Designing a minibinder against FrmR

The target is the formaldehyde-responsive transcriptional repressor FrmR from Pseudomonadota.

Target sequence: MPYNDREKKQALTRVRRIKGQVAALEQALDEGTECGVILHQLAAVRGAVNGLMAVVLESYLREEFPDNETRTNSQRKSIDETISIVRSYLR

Starting binder sequence: SSDDSPEEKERKFQIRFLTILLFVYKVLLANFQAQGDPANAQNIRDMKEGIAKTKARIAALKAM

All structures and outcomes here are computed predictions, and no binding has been measured.

Problem 1. The starting binder is the first working design. Its Glu10, in the first helix, hydrogen-bonds to target Gln75. What does p.Glu10Gln do?

Solution. Predicted binding is essentially unchanged, and the working design stays. Glutamine makes the same hydrogen bond, which suggests that the charge is dispensable.

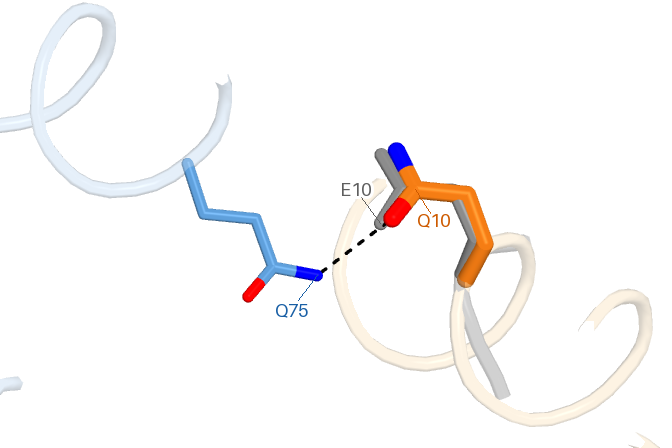
The p.Glu10Gln substitution beside target Gln75, with the old side chain gray, the new one orange and target residues blue. Each close-up shows one of several predicted models, with close polar atoms joined by dashes; only those that persist from model to model count as bonds in the text.

Problem 2. Binder Arg16 forms a salt bridge with target Glu64, hydrogen-bonds to its backbone, and lies against target Phe65, near the like-charged Arg71. How does p.Arg16Ala fare?

Solution. It ranks about the same and is not kept. Alanine only grazes target Phe65, while binder Phe17 gains contact with target Thr82. Relief of charge repulsion may offset the lost bonds.

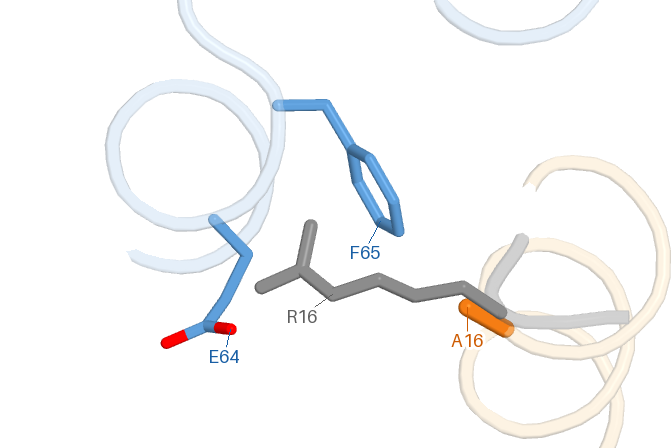
The p.Arg16Ala substitution with target Glu64 and Phe65.

Problem 3. Binder Phe13 touches target Phe65, Arg71 and Gln75, while Asn43, in the binder's second helix, touches target Tyr89. What follows from p.Phe13Leu + p.Asn43Met?

Solution. Predicted affinity is far lower, and the pair is dropped. No reliable bound arrangement emerges, so contacts cannot explain the loss, and neither substitution can be blamed alone.

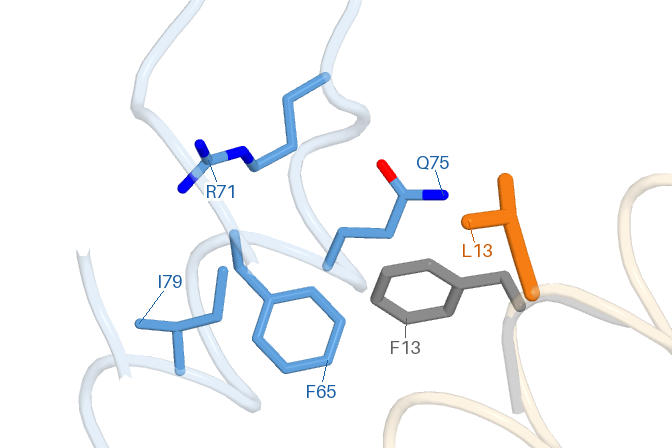
The p.Phe13Leu substitution with target Phe65, Arg71, Gln75 and Ile79.

Problem 4. Binder Arg16 pairs with target Glu64, and binder Val27 lightly brushes target Met53 and Leu57. What is expected of p.Arg16Glu + p.Val27Ile?

Solution. Predicted affinity hardly moves, so neither is kept. Binder Ile27 remains a marginal contact, and Glu16 still rests on target Phe65 despite the nearby negative charge of Glu64. The salt bridge apparently contributes little.

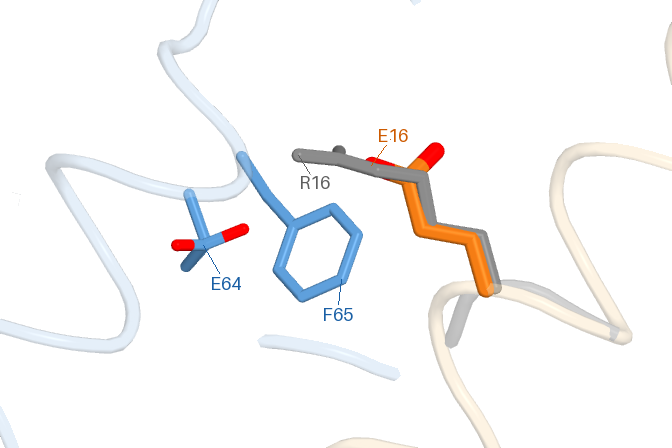
The p.Arg16Glu substitution with target Glu64 and Phe65.

Problem 5. Binder Phe17 sits against target Phe65, Ser78 and Ile79, and binder Asn43 against target Tyr89. How does p.Phe17Met + p.Asn43Ile rank?

Solution. It ranks about level with the working design, which stays. Both new residues retain those contacts, and methionine also reaches target Thr82, though binder Arg16 loses its salt bridge. A flexible hydrophobic chain seems able to replace this ring.

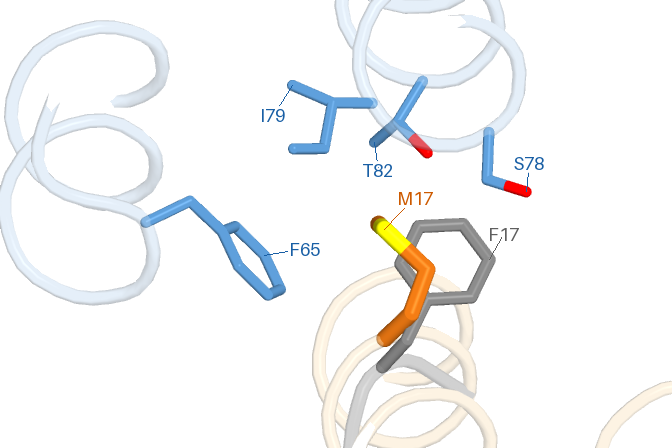
The p.Phe17Met substitution with target Phe65, Ser78, Ile79 and Thr82.

Problem 6. The substitution p.Phe13Tyr adds a hydroxyl to the binder ring that meets target Phe65, Arg71 and Gln75. Does it matter?

Solution. Predicted binding is about the same, and phenylalanine stays. Tyrosine loses target Arg71 but holds Phe65 and Gln75, while binder Arg16 switches its salt bridge to target Glu69. Preserving the aromatic ring probably preserves the fit.

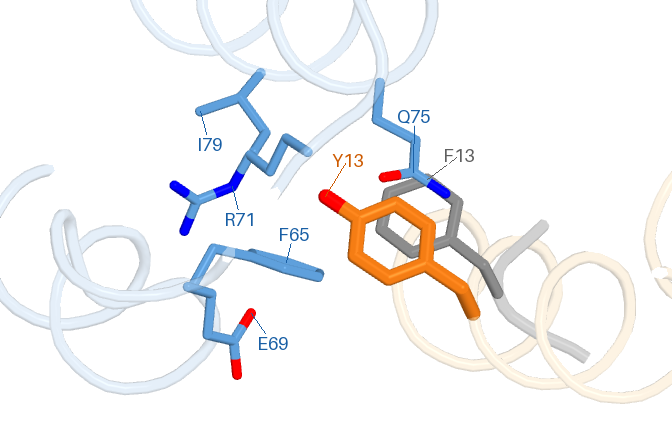
The p.Phe13Tyr substitution with target Phe65, Glu69, Arg71 and Gln75.

Problem 7. Binder Phe23 leans on target Tyr60, while Asp37, in a binder loop, has no lasting target contact. What does p.Phe23Trp + p.Asp37Ser do?

Solution. Expected affinity stays level, and the pair is not adopted. Tryptophan spans target Leu57 and Tyr60, but extra surface here seems to offer little.

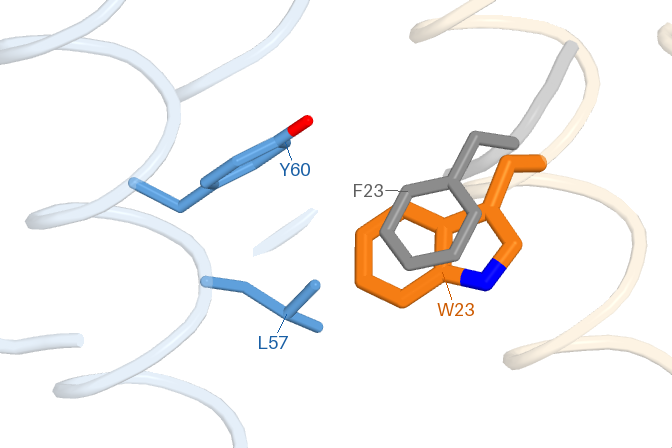
The p.Phe23Trp substitution with target Leu57 and Tyr60.

Problem 8. Binder Phe17 contacts target Phe65, Ser78 and Ile79. A helical turn away, binder Ile20 contacts target Tyr60, Glu64 and Phe65. How does p.Phe17Asn + p.Ile20Ser fare?

Solution. It is predicted to bind far better and becomes the working design. Asparagine touches target Phe65 and Ser78, and serine touches target Tyr60 and Phe65. Binder Arg16 gains a salt bridge to target Glu69, and binder Val24 reaches target Val86. Smaller side chains may let the helix settle more comfortably, though the trial isolates neither substitution.

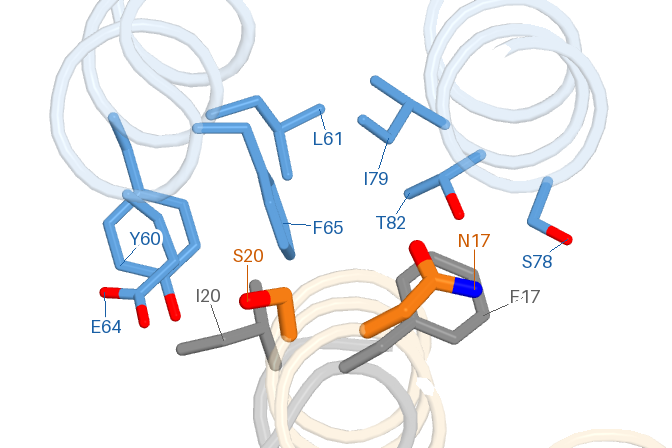
The p.Phe17Asn + p.Ile20Ser pair with target Tyr60, Glu64, Phe65, Ser78 and Ile79.

Problem 9. The substitution p.Phe23Lys puts a flexible, charged chain where a binder ring meets target Tyr60. What happens?

Solution. The variant ranks much the same and is set aside. Lysine scarcely reaches target Tyr60, suggesting that the ring's contact is of minor importance.

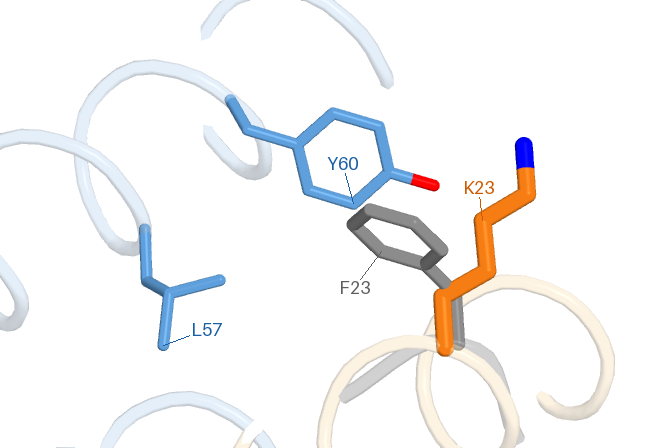
The p.Phe23Lys substitution with target Leu57 and Tyr60.

Problem 10. Binder Asn17 touches target Phe65 and Ser78, and Asp46, in the binder's second helix, hydrogen-bonds to target Tyr89. What is expected of p.Asn17Phe + p.Asp46Tyr?

Solution. The pair is expected to enhance affinity and joins Ser20 in the working design. Phenylalanine regains target Ile79, and tyrosine trades the hydrogen bond for packing against target Tyr89. Either could help by burying more surface. The return of binder Phe17 also hints that Ser20 accounts for the earlier gain.

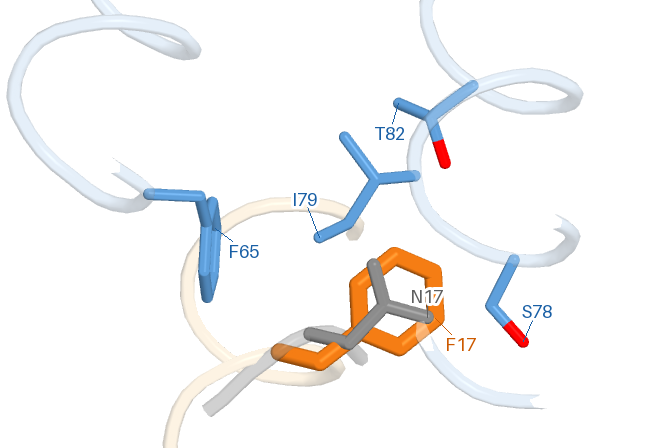
The p.Asn17Phe substitution with target Phe65, Ser78, Ile79 and Thr82.

Problem 11. Binder Phe32 and Asn43 both lie against target Tyr89. How does p.Phe32Gly + p.Asn43Trp rank?

Solution. It ranks worse and is discarded. Tryptophan touches target Tyr89, but glycine makes no stable contact, and binder Tyr46 loses its hold on that ring. The missing phenyl group, glycine's weak helix preference or tryptophan's bulk could be responsible.

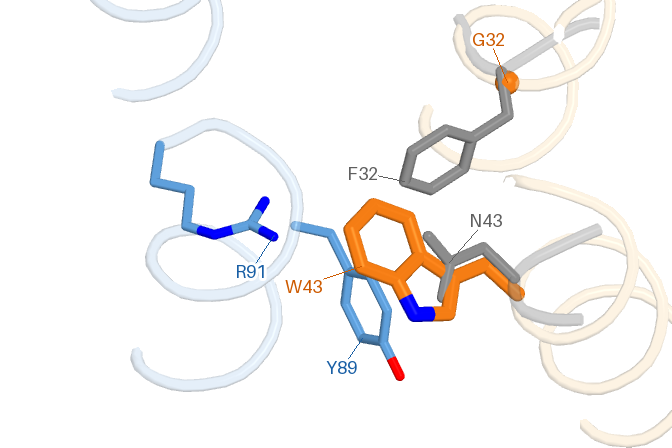
The p.Phe32Gly + p.Asn43Trp pair with target Tyr89 and Arg91.

Problem 12. Binder Phe23 now touches target Leu57 and Tyr60, and binder Leu28 rests on target Tyr89 and Leu90. What follows from p.Phe23Ser + p.Leu28Tyr?

Solution. Predicted binding is greatly reduced, and the working design stays. The binder cannot be placed with confidence. Since its position 23 tolerates lysine, crowding at 28 is the likelier cause, though this is not tested alone.

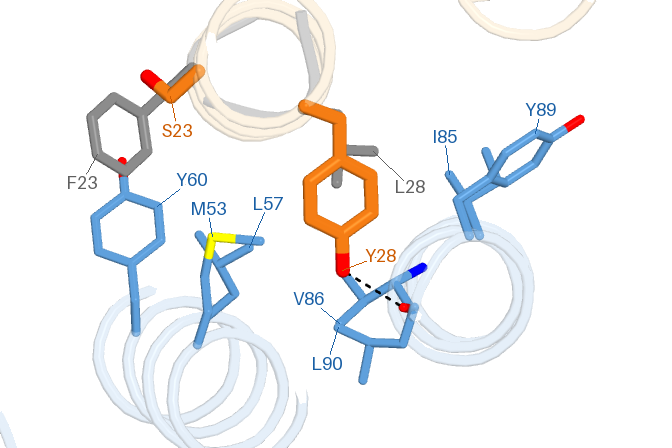
The p.Phe23Ser + p.Leu28Tyr pair with target Leu57, Tyr60, Tyr89 and Leu90.

Problem 13. Binder Arg16 engages target Glu64, Phe65 and Glu69, while binder Met47 touches target Tyr89. What does p.Arg16His + p.Met47Tyr do?

Solution. It is predicted to bind far worse and is rejected. Histidine hydrogen-bonds to target Glu64 and still meets Phe65, but tyrosine only skims target Ile85. Binder positions 43 and 47 both lose target Tyr89. Given the earlier tolerance at 16, a poorly fitting ring at 47 is the stronger suspect.

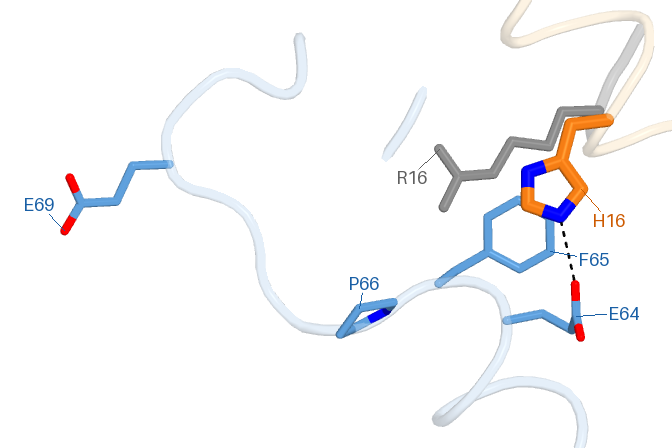
The p.Arg16His substitution with target Glu64, Phe65, Pro66 and Glu69.

Problem 14. In the binder's first helix, Leu21 contacts target Thr82 and Phe32 contacts target Tyr89. How does p.Leu21Asn + p.Phe32Thr fare?

Solution. Predicted affinity is much lower, so neither is kept. Asparagine hydrogen-bonds to target Thr82, but threonine finds no steady partner, and binder Asn43 loses target Tyr89. The polar bond probably cannot repay the hydrophobic packing lost across both sites.

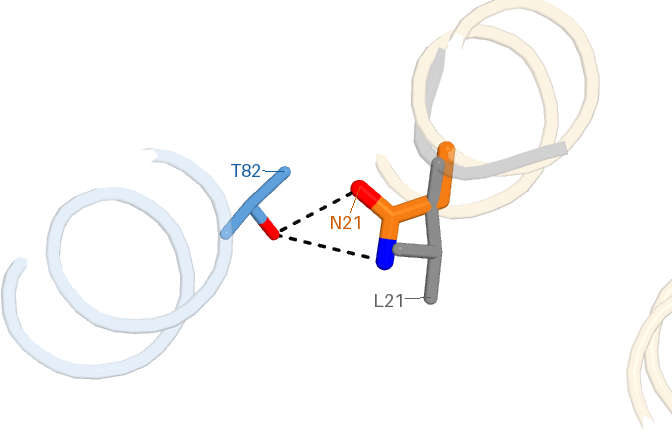
The p.Leu21Asn substitution with target Thr82.

Problem 15. Binder Phe17 meets target Phe65, Ser78 and Ile79. Binder Ser20 touches target Tyr60 and Phe65, now hydrogen-bonding to the former. What is expected of p.Phe17Tyr + p.Ser20Ala?

Solution. Predicted binding is practically unchanged, and the working design stands. Tyrosine adds hydrogen bonds to target Thr82 and the Ser78 backbone, while alanine keeps only target Phe65. The effects may cancel, or small size may matter more than a hydroxyl at binder position 20.

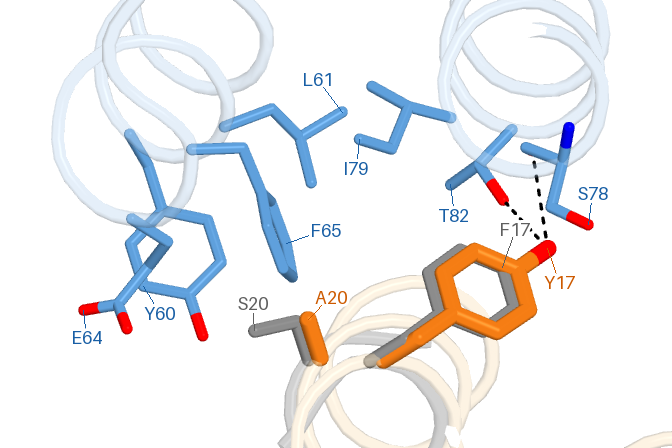
The p.Phe17Tyr + p.Ser20Ala pair with target Tyr60, Phe65, Ser78 and Thr82.

Problem 16. Binder Arg16 contacts target Glu64, Phe65 and Glu69, and binder Met47 reaches target Tyr89. How does p.Arg16Val + p.Met47Val compare?

Solution. The pair is expected to reduce affinity and is dropped. Binder Val16 keeps target Phe65 without the polar bonds, and Val47 makes no persistent contact. Valine may be too short to replace methionine, and its branching may also disfavor either helix.

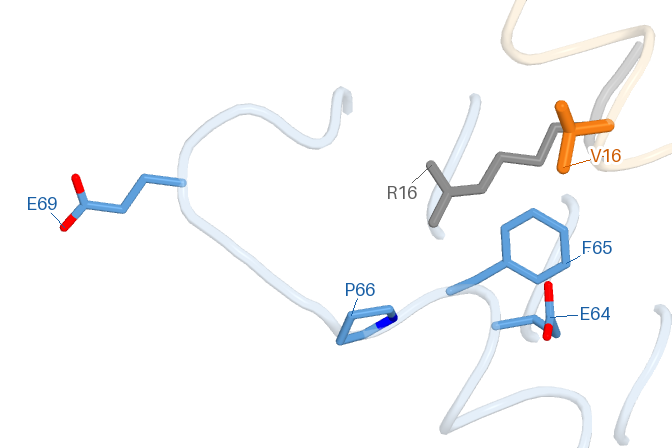
The p.Arg16Val substitution with target Glu64, Phe65, Pro66 and Glu69.

Problem 17. Binder Phe13 now nestles among target Phe65, Gln75 and Ile79. What does p.Phe13Ser do?

Solution. The variant ranks far worse and is not kept. No trustworthy complex is predicted, so its contacts are unknown. This lone substitution suggests that the ring is an anchor that a small polar group cannot replace.

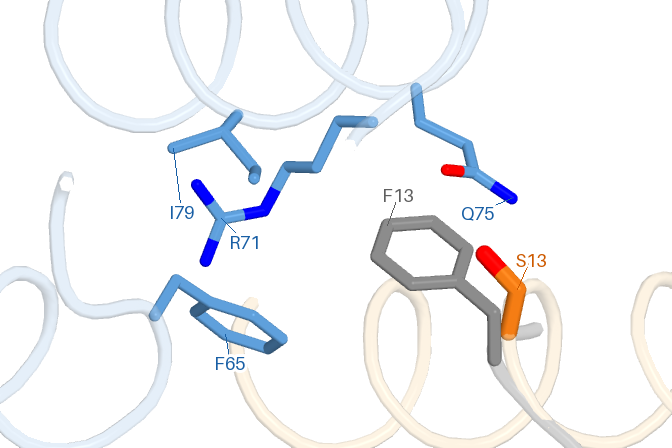
The p.Phe13Ser variant laid onto the earlier design's pose, with target Phe65, Arg71, Gln75 and Ile79.

Problem 18. The substitution p.Phe13Trp enlarges the same binder ring against target Phe65, Gln75 and Ile79. What happens?

Solution. Predicted affinity is higher, and Trp13 enters the working design. It touches the same target residues, so no new partner explains the gain. Its broader ring may cover them more fully.

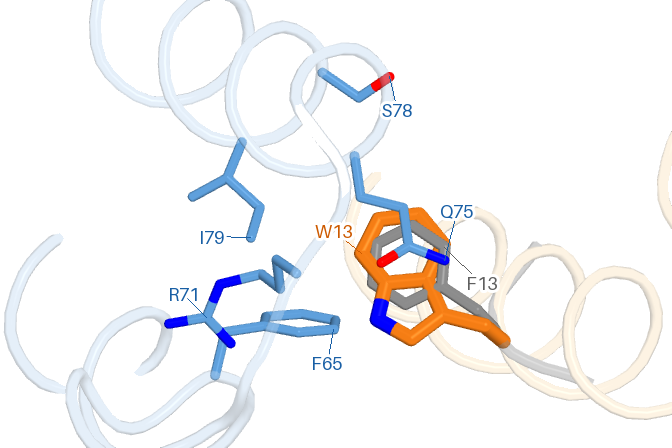
The p.Phe13Trp substitution with target Phe65, Gln75 and Ile79.

Problem 19. Thr19, in the binder's first helix, has no consistent target contact. How does p.Thr19Asn fare?

Solution. It ranks about the same, and threonine stays. Asparagine likewise finds no steady partner, which probably explains the result, although binder Val24 gains contact with target Val86.

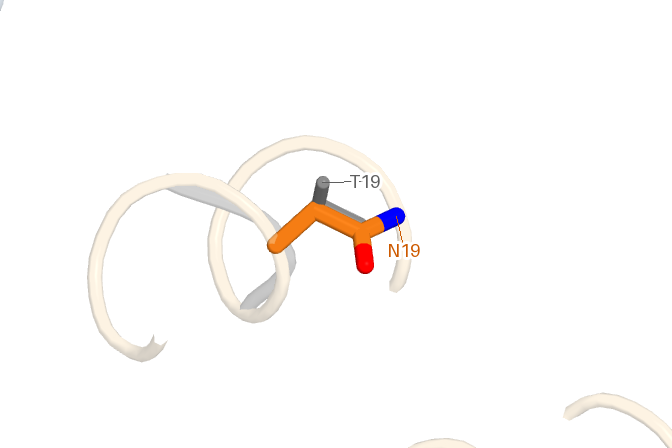
The p.Thr19Asn substitution, with no target residue close enough to draw.

The best design overall carries p.Phe13Trp + p.Ile20Ser + p.Asp46Tyr. It ranks far better than the start, and its interface is predicted with confidence.

Final binder sequence: SSDDSPEEKERKWQIRFLTSLLFVYKVLLANFQAQGDPANAQNIRYMKEGIAKTKARIAALKAM

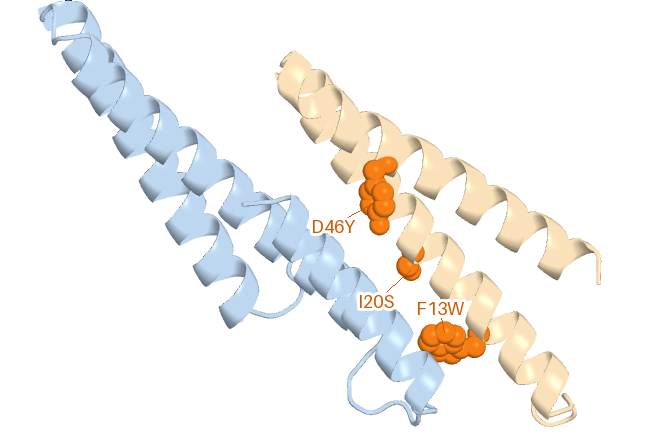
The final complex, with the target pale blue, the binder pale orange and side chains that differ from the start as orange spheres.

The predictions favor a binder that covers the patches around target Phe65 and Tyr89. At the Phe65 patch, they favor a large aromatic at binder position 13: tryptophan does best, tyrosine matches phenylalanine, and serine does far worse. Binder position 17 accommodates phenylalanine, methionine or tyrosine, and position 20 appears to prefer something small, such as serine, though both readings come from paired substitutions.

Around target Tyr89, the favored arrangement is a largely hydrophobic cluster of binder Leu28, Phe32, Tyr46 and Met47, with binder Leu21 covering target Thr82 between the patches. Paired trials caution against shrinking binder residue 32, making 21 polar, placing tyrosine at 28 or 47, or shortening 47 to valine. The charges at binder positions 10 and 16 and the side chains at 19 and 23 seem to matter much less, and added hydrogen bonds do not by themselves promise higher predicted affinity.